Student: The target is an Ig-like domain-containing protein from a Marinimicrobia bacterium: MNNRIVPLLLFIGFAFWSCGNNAPVITSLTADPETTSIGGTVLLTCNAHDEEDESFDYTWDCTLGTIIGDGNTATWTAPDETGVFSISCEVMDSDHGNAIETIDIMVIMDIIAS

The starting antibody Fv, numbered sequentially along each chain, is: VH: QVQLQQSRAELARPGASVKMSCKASGYTFTSYLMQWVKQRPGQALEWIGYINPQKDRTKNNQKFKDKATLTADKSSSTAYMQLSSLTSDDSAVYYCARYGIFDTYWGQGTTLTVSS VL: DIVLTQSPAILSVTPGDSVSLSCRASQSVEIFLHWYQQRSHESPRLLITYATMLASGIPSRFSGNGSGTDFTLNINSVETEDFGMYFCQQTHDFPFTFGGGTKLEIK

A model of the two together, with the target as the first chain:
Amino acid sequence: MNNRIVPLLLFIGFAFWSCGNNAPVITSLTADPETTSIGGTVLLTCNAHDEEDESFDYTWDCTLGTIIGDGNTATWTAPDETGVFSISCEVMDSDHGNAIETIDIMVIMDIIAS
Amino acid sequence: QVQLQQSRAELARPGASVKMSCKASGYTFTSYLMQWVKQRPGQALEWIGYINPQKDRTKNNQKFKDKATLTADKSSSTAYMQLSSLTSDDSAVYYCARYGIFDTYWGQGTTLTVSS
Amino acid sequence: DIVLTQSPAILSVTPGDSVSLSCRASQSVEIFLHWYQQRSHESPRLLITYATMLASGIPSRFSGNGSGTDFTLNINSVETEDFGMYFCQQTHDFPFTFGGGTKLEIK
């Protein structure tokens, strides 16, 4: 019994230690709001999994419009055009590779505000 | 439109240092990484590293860690690369490139010639 | 370091031909593979980003496919301005690395 437990624990430890689990994982990419009007402003937040104060480099980009990033957050200003536009966030970890996620934002004609 | 204007060609002696510049315009300088690339004739392109101008953080290819120092000046939207302890192997064209997801823009290149 | 192997080294074609250029990575780079064109005496120009996405202003005769280790750049109906060097680059792991290039030349 005791000898079987030792080999089994080694196999379990090896399985937990498997390669590729150290890469950054983007756990969420959110937009507030997900639908806006022409020229509207959207706040984006990219959350990446790392245990603590890991220093990621973030790259924000968009297919159209203007995006200004500050670490894991960004502000997107919608173009003067209706449609669906993509915004991407890439997260770079110095030792474990990179991750990227994309979110689509719908831009509609302005809703008449009162 | 995005433009990267690099400093003029350099002629240097072995053992000297040079500092090249890359002036960015047409985008928010602090929102994008600036990478640097070496190209020698007849050889593969080599990635030197990048700088994150917002955080003043660099990532260097270990091959260049004692050769190249990357800095940025936010107020002038200019990235810099200093090459030290020059040898003839440092003779190349050096490019800055704004790292993006949907586009990457390149400067025109700065030619460095190291000769005795 | 991840090695990118491009083939063929030289590809001689007539304008109007369709061609495919190969880039193979020594280990998986997922989709973090980009294609550049460099004409003689010019800076590189991004063609394809993240394996399949056409960069801004690039004609639709260019396309990319692949993931993991095997990637292809396709040029449908080569035009005279397309002759020059083509490089792949991976941005999956540090250091970022480039392939050795494929020269596209007129037959």
């Amino acid at each position: 019994m005791n000898n079987r437990i030792v080999p089994l624990l080694l196999f379990i430890g090896f399985a937990f230690w498997s390669c590729g689990n150290n890469a950054p994982v983007i756990t969420s990419l959110t937009a507030d709001p997900e639908t806006t009007s022409i020229g509207g402003t959207v706040l984006l937040t990219c959350n990446a999994h790392d245990e603590e104060d890991e220093s990621f480099d973030y790259t924000w980009d968009c297919t159209l419009g203007t995006i200004i990033g500050d670490g894991n957050t960004a502000t997107w200003t919608a173009p003067d055009e209706t449609g669906v536009f993509s915004i991407s966030c890439e997260v770079m970890d110095s030792d474990h590779g990179n991750a990227i996620e994309t979110i689509d934002i719908m831009v509609i004609m302005d809703i008449i505000a009162s | 439109q995005v433009q990267l204007q690099q400093s003029r060609a350099e002629l240097a002696r072995p053992g000297a240092s040079v500092k090249m510049s890359c002036k960015a315009s047409g985008y928010t300088f602090t929102s994008y990484l600036m990478q640097w690339v070496k190209q020698r004739p007849g050889q593969a392109l080599e990635w030197i590293g990048y700088i994150n101008p917002q955080k003043d953080r660099t990532k260097n290819n270990q091959k260049f860690k004692d050769k190249a120092t990357l800095t940025a000046d936010k107020s002038s939207s200019t990235a810099y690369m200093q090459l030290s302890s020059l040898t003839s192997d440092d003779s190349a064209v050096y490019y800055c490139a704004r790292y993006g997801i949907f586009d990457t823009y390149w400067g025109q290149g700065t030619t460095l010639t190291v000769s005795s | 370091d991840i090695v990118l192997t491009q083939s063929p080294a030289i590809l001689s074609v007539t304008p109007g031909d369709s061609v495919s250029l190969s880039c193979r990575a020594s280990q998986s780079v997922e989709i973090f593979l980009h294609w550049y064109q460099q004409r003689s005496h010019e800076s590189p120009r991004l063609l394809i980003t993240y394996a399949t996405m056409l960069a801004s202003g690039i004609p639709s005769r260019f396309s990319g496919n692949g993931s993991g280790t095997d990637f292809t750049l396709n040029i449908n109906s080569v035009e005279t301005e397309d002759f020059g060097m083509y490089f792949c680059q991976q941005t999956h792991d540090f250091p970022f690395t480039f392939g050795g290039g494929t020269k596209l030349e007129i037959k």

Tutor: Every structure and binding outcome here comes from prediction, and none has been measured.

Student: Verdict on heavy Y99→F?

Tutor: Detrimental, as predicted. In CDR-H3, tyrosine rests against the target's T59, E90 and M92 and hydrogen-bonds to E90. Phenylalanine lacks the hydroxyl for that bond and only grazes T59, suggesting that the polar tip holds the ring in place.

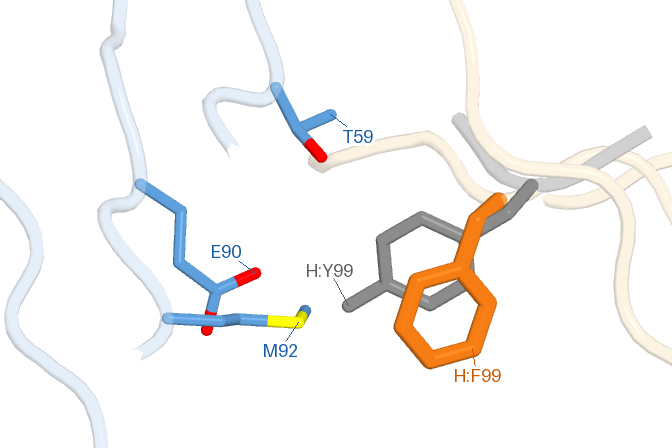
Heavy Y99→F near target T59, E90 and M92, with the old side chain gray, the new one orange and the target's residues blue. The close-ups each come from a single predicted structure, whose polar contacts are dashed; only those that persist from model to model count as bonds in the text.

Student: True or false: light Y50→H would cost some binding.

Tutor: False; predicted binding improves. Both residues at this CDR-L2 position hydrogen-bond to target E90 and lie against I100. The smaller ring may suit the space beside that acid, though the contacts reveal no reason for the gain. This mutant becomes the template.

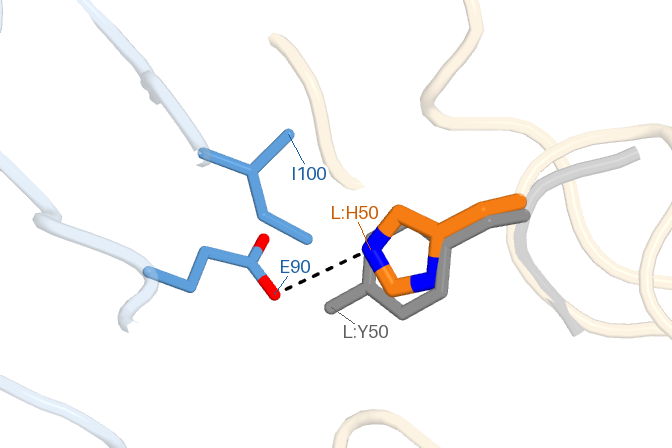
Light Y50→H near target E90 and I100.

Student: Does heavy R98→S impair binding?

Tutor: Yes, the prediction is weaker. This arginine at the base of CDR-H3 only brushes target D61, and serine makes no lasting contact. Neighbouring heavy Y99 also loses its packing against target T59, so the arginine may support the loop's shape.

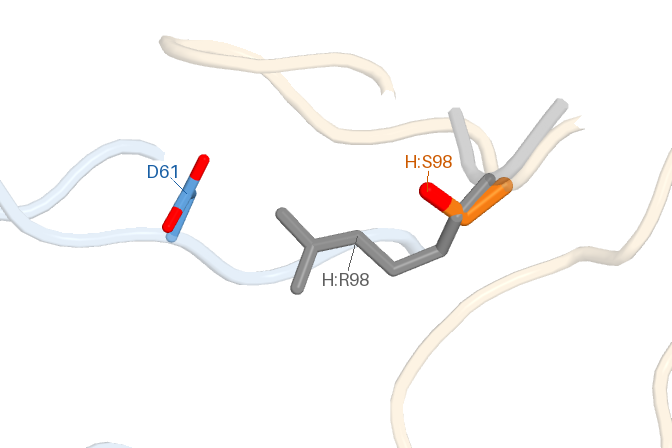
Heavy R98→S near target D61.

Student: Your best estimate: does heavy R57→L strengthen, weaken or preserve binding?

Tutor: Weakens it, by this estimate. From CDR-H2, arginine forms a salt bridge with target D57 and hydrogen-bonds to the backbone of E54 and F56. Leucine can do neither, and nothing replaces those bonds to this acidic stretch.

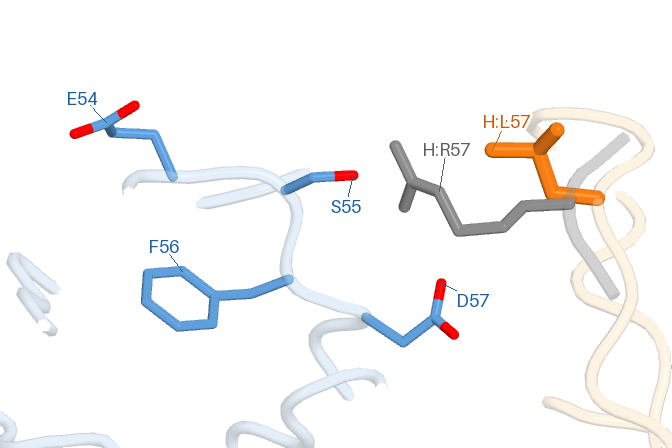
Heavy R57→L near target E54, F56 and D57.

Student: If the template acquires light T91→Y, which way does binding move?

Tutor: Probably nowhere; the prediction stays about flat. This CDR-L3 residue bonds to target N98 through its own backbone, which tyrosine also does. Elsewhere there are trades: light F94 gains target H96, for instance, while heavy L33 loses M92. The template keeps threonine.

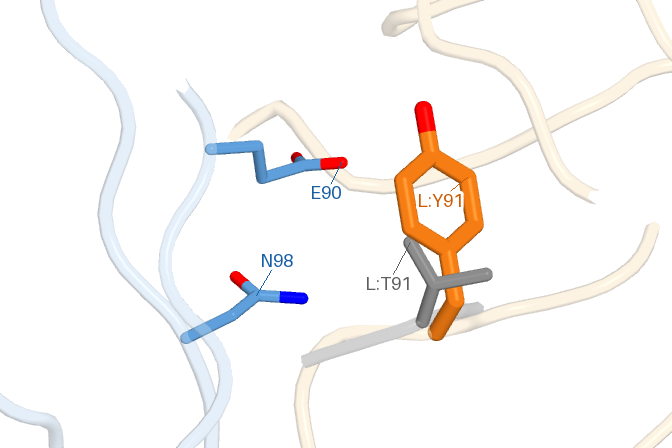
Light T91→Y near target E90 and N98.

Student: Is light T91→N bad news for binding?

Tutor: No, the predicted news is neutral, and the template stands. The backbone bond to target N98 survives again, which probably explains why such different side chains are tolerated.

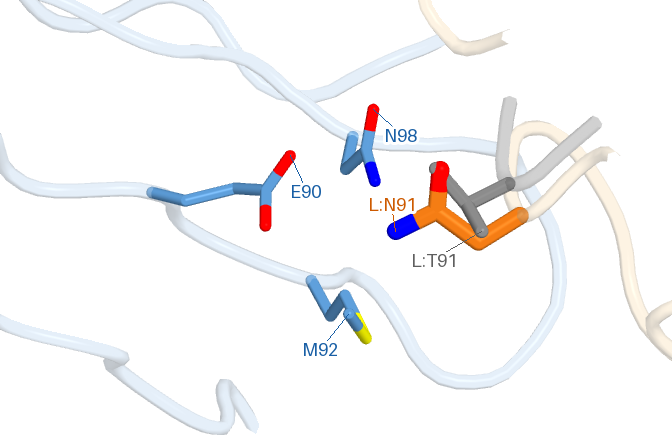
Light T91→N near target E90, M92 and N98.

Student: Verdict on heavy R57→M?

Tutor: Strongly detrimental in the prediction. Methionine is long and flexible but uncharged, and arginine's bonds to target E54, F56 and D57 disappear. Heavy L33 also slips off D57, which may contribute to a larger drop than with leucine.

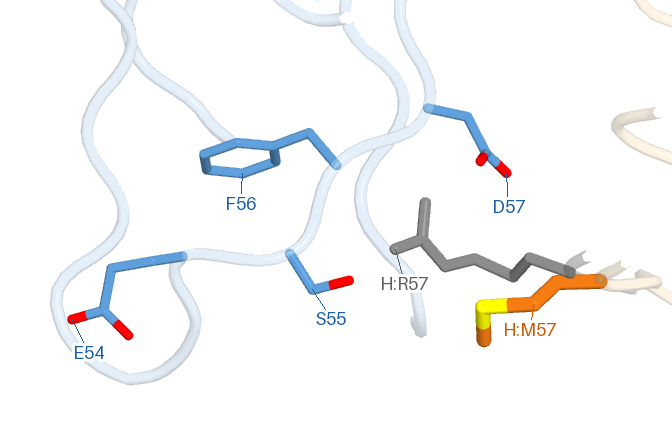
Heavy R57→M near target E54, F56 and D57.

Student: True or false: heavy R57→S would cost some binding.

Tutor: False; predicted binding is roughly retained. Serine hardly reaches target D57, but heavy K55 takes over the salt bridge and the bond to the F56 backbone. A small residue may allow a substitution that leucine and methionine don't. The patch seems to favor a positive partner, wherever it comes from. With no gain, arginine stays.

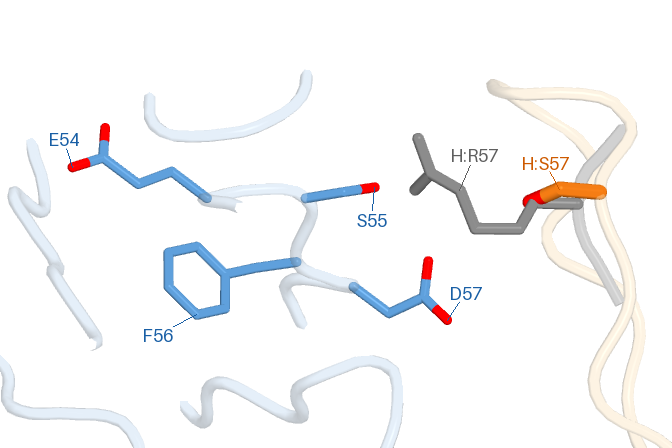
Heavy R57→S near target E54, F56 and D57.

Student: Does heavy I101→W impair binding?

Tutor: Yes, predicted binding falls sharply. This CDR-H3 isoleucine nestles among target T59, D61, S88, C89, E90 and I100, on the face of the strands. Tryptophan keeps the backbone bond to D61 but packs only against S88, I100 and T102. Light F32 also loses target E90, and light H50 loses I100. The large ring probably doesn't fit and disturbs its neighbours.

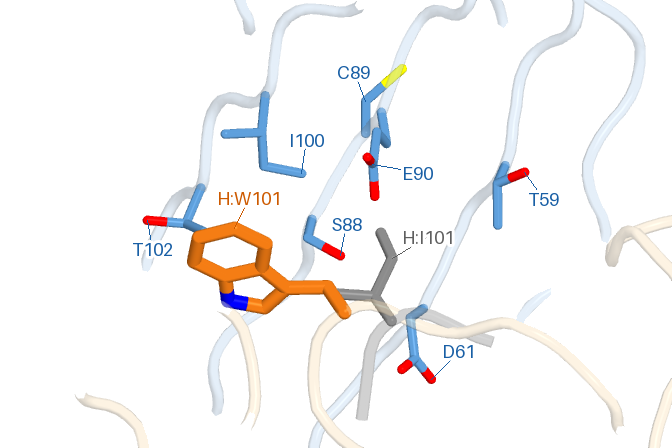
Heavy I101→W near target T59, D61, S88, C89, E90, I100 and T102.

Student: What's your estimate for light D93→S: stronger, weaker or preserved?

Tutor: Preserved, by this estimate. The CDR-L3 aspartate only skims the target loop at H96 and G97, and serine has no stable contact, so there seems little to lose. The template is unchanged.

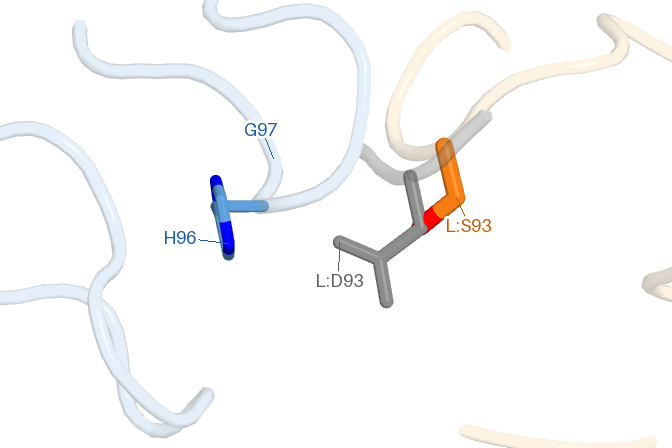
Light D93→S near target H96 and G97.

Student: Suppose the template acquires light F96→L. Which way does binding go?

Tutor: Downward, the prediction says. This CDR-L3 ring lies against target M92, and aromatic rings pair well with methionine. Leucine loses the contact, probably because it falls short.

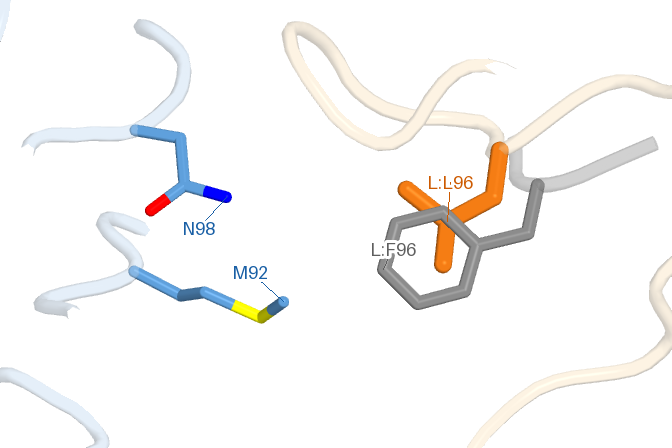
Light F96→L near target M92 and N98.

Student: Real talk, is light F94→L bad news?

Tutor: No, good news: predicted binding rises. Leucine packs against the target's loop residue S94, as phenylalanine does, while heavy L33 and Y99 lose contact with target M92. That doesn't explain the gain, although a smaller side chain may settle more easily in this part of CDR-L3. The swap joins light Y50→H in the template.

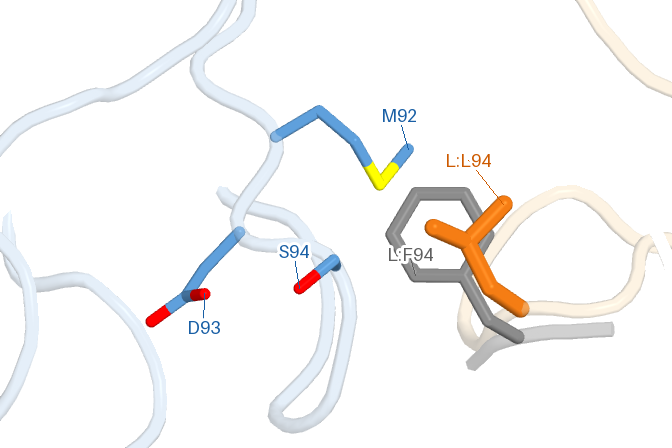
Light F94→L near target M92, D93 and S94.

Student: Verdict on heavy L33→K?

Tutor: Beneficial, as modelled. In CDR-H1, leucine merely leans on the charged target D57. Lysine forms a salt bridge with it and hydrogen-bonds to T59 and the Y58 backbone. Heavy Y50 loses its packing on target D57, and heavy N52 its bond there, but matching this polar strand with an amine appears to outweigh that. The template takes this swap too.

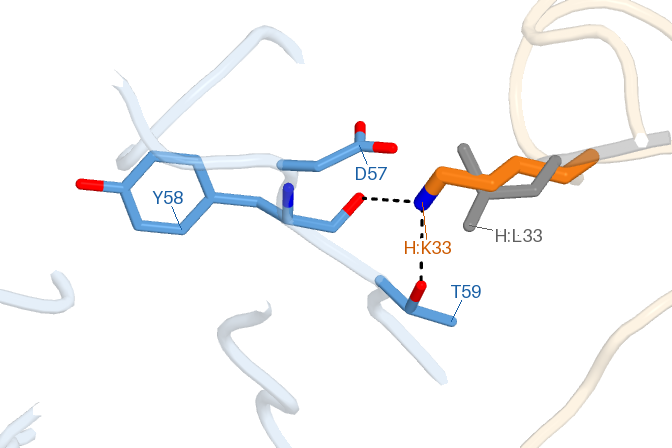
Heavy L33→K near target D57, Y58 and T59.

Student: True or false: heavy T28→I would cost some binding.

Tutor: False; predicted binding holds about level. The CDR-H1 threonine scarcely meets target I68, whereas isoleucine packs against both T66 and I68. Extra packing at the rim apparently adds little, and the swap isn't kept.

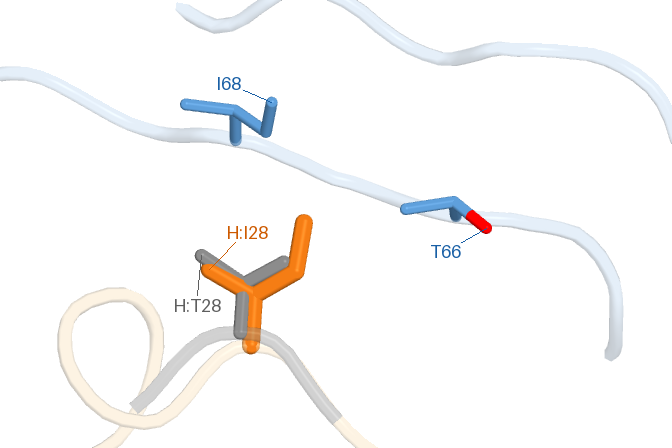
Heavy T28→I near target T66 and I68.

Student: Does heavy Q54→N impair binding?

Tutor: No, the prediction leaves it about intact. The CDR-H2 glutamine hydrogen-bonds to the backbone of target G69, while the shorter asparagine only brushes G69 and D70. That bond seems dispensable, but the template keeps glutamine.

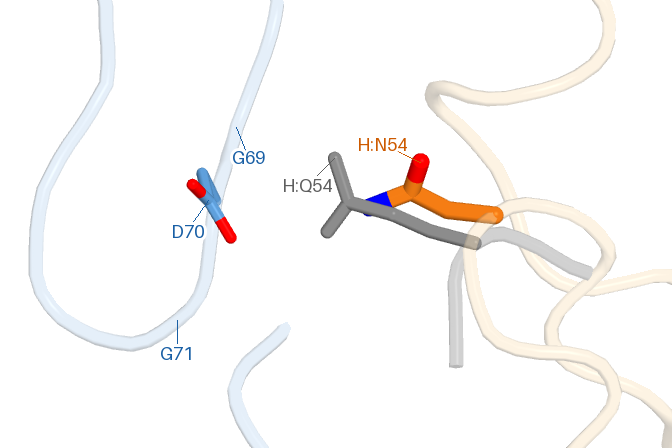
Heavy Q54→N near target G69, D70 and G71.

Student: And your estimate for heavy Y99→R: stronger, weaker or preserved?

Tutor: Preserved, by this estimate, so tyrosine stays. Arginine replaces the hydrogen bond to target E90 with a salt bridge, and the packing against T59 with a hydrogen bond. Together with the phenylalanine mutant, made on an earlier template, this suggests that a polar link to E90 matters more than the ring.

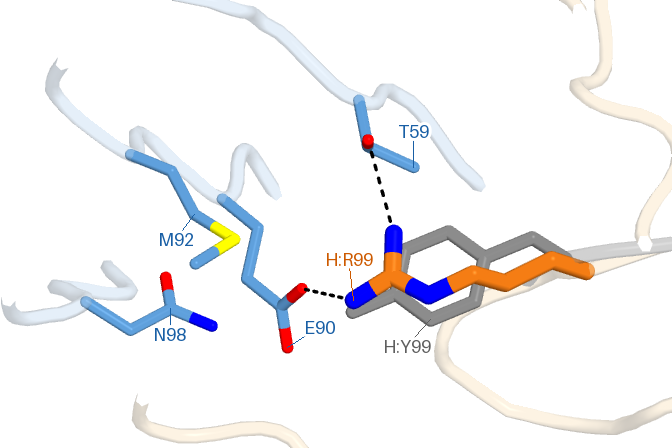
Heavy Y99→R near target T59, E90, M92 and N98.

Student: Which design comes out best overall?

Tutor: The one carrying light Y50→H + light F94→L + heavy L33→K, predicted to bind far better than the start, with a confidently modelled interface: VH: QVQLQQSRAELARPGASVKMSCKASGYTFTSYKMQWVKQRPGQALEWIGYINPQKDRTKNNQKFKDKATLTADKSSSTAYMQLSSLTSDDSAVYYCARYGIFDTYWGQGTTLTVSS VL: DIVLTQSPAILSVTPGDSVSLSCRASQSVEIFLHWYQQRSHESPRLLITHATMLASGIPSRFSGNGSGTDFTLNINSVETEDFGMYFCQQTHDLPFTFGGGTKLEIK

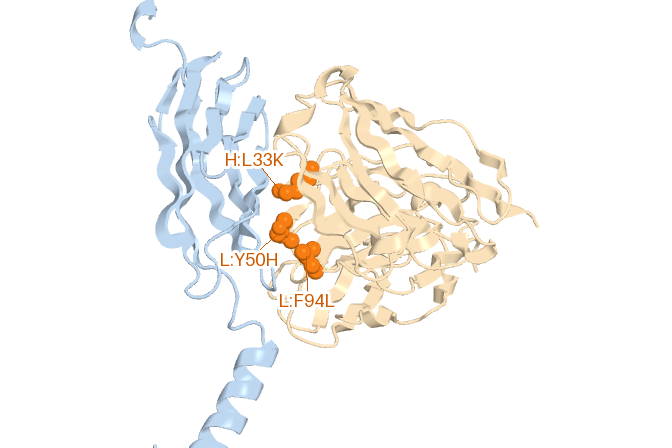
The whole final complex, with the target pale blue, the binder pale orange and the side chains that differ from the start as orange spheres.

Student: So what does this target want from a binder?

Tutor: The predictions favor compact hydrophobic packing on its strands, with polar partners for the acids around it. Heavy I101 fills the centre, and it and heavy F102 bond to target D61 through their backbones. Target D57 suits a positive charge, supplied by heavy K33, and heavy K55 pairs with target D70. Target E90 suits hydrogen-bond donors, such as heavy Y99 and light H50. Target M92 favors an aromatic ring at light 96, whereas leucine does better at light 94. Light 91 and 93 and heavy 28 and 54 tolerate the swaps tried.

The predictions argue against tryptophan's bulk at heavy 101, losing the polar tip at heavy 99, hydrophobic replacements at heavy 57, and trimming heavy R98 to serine, however little it touches the target.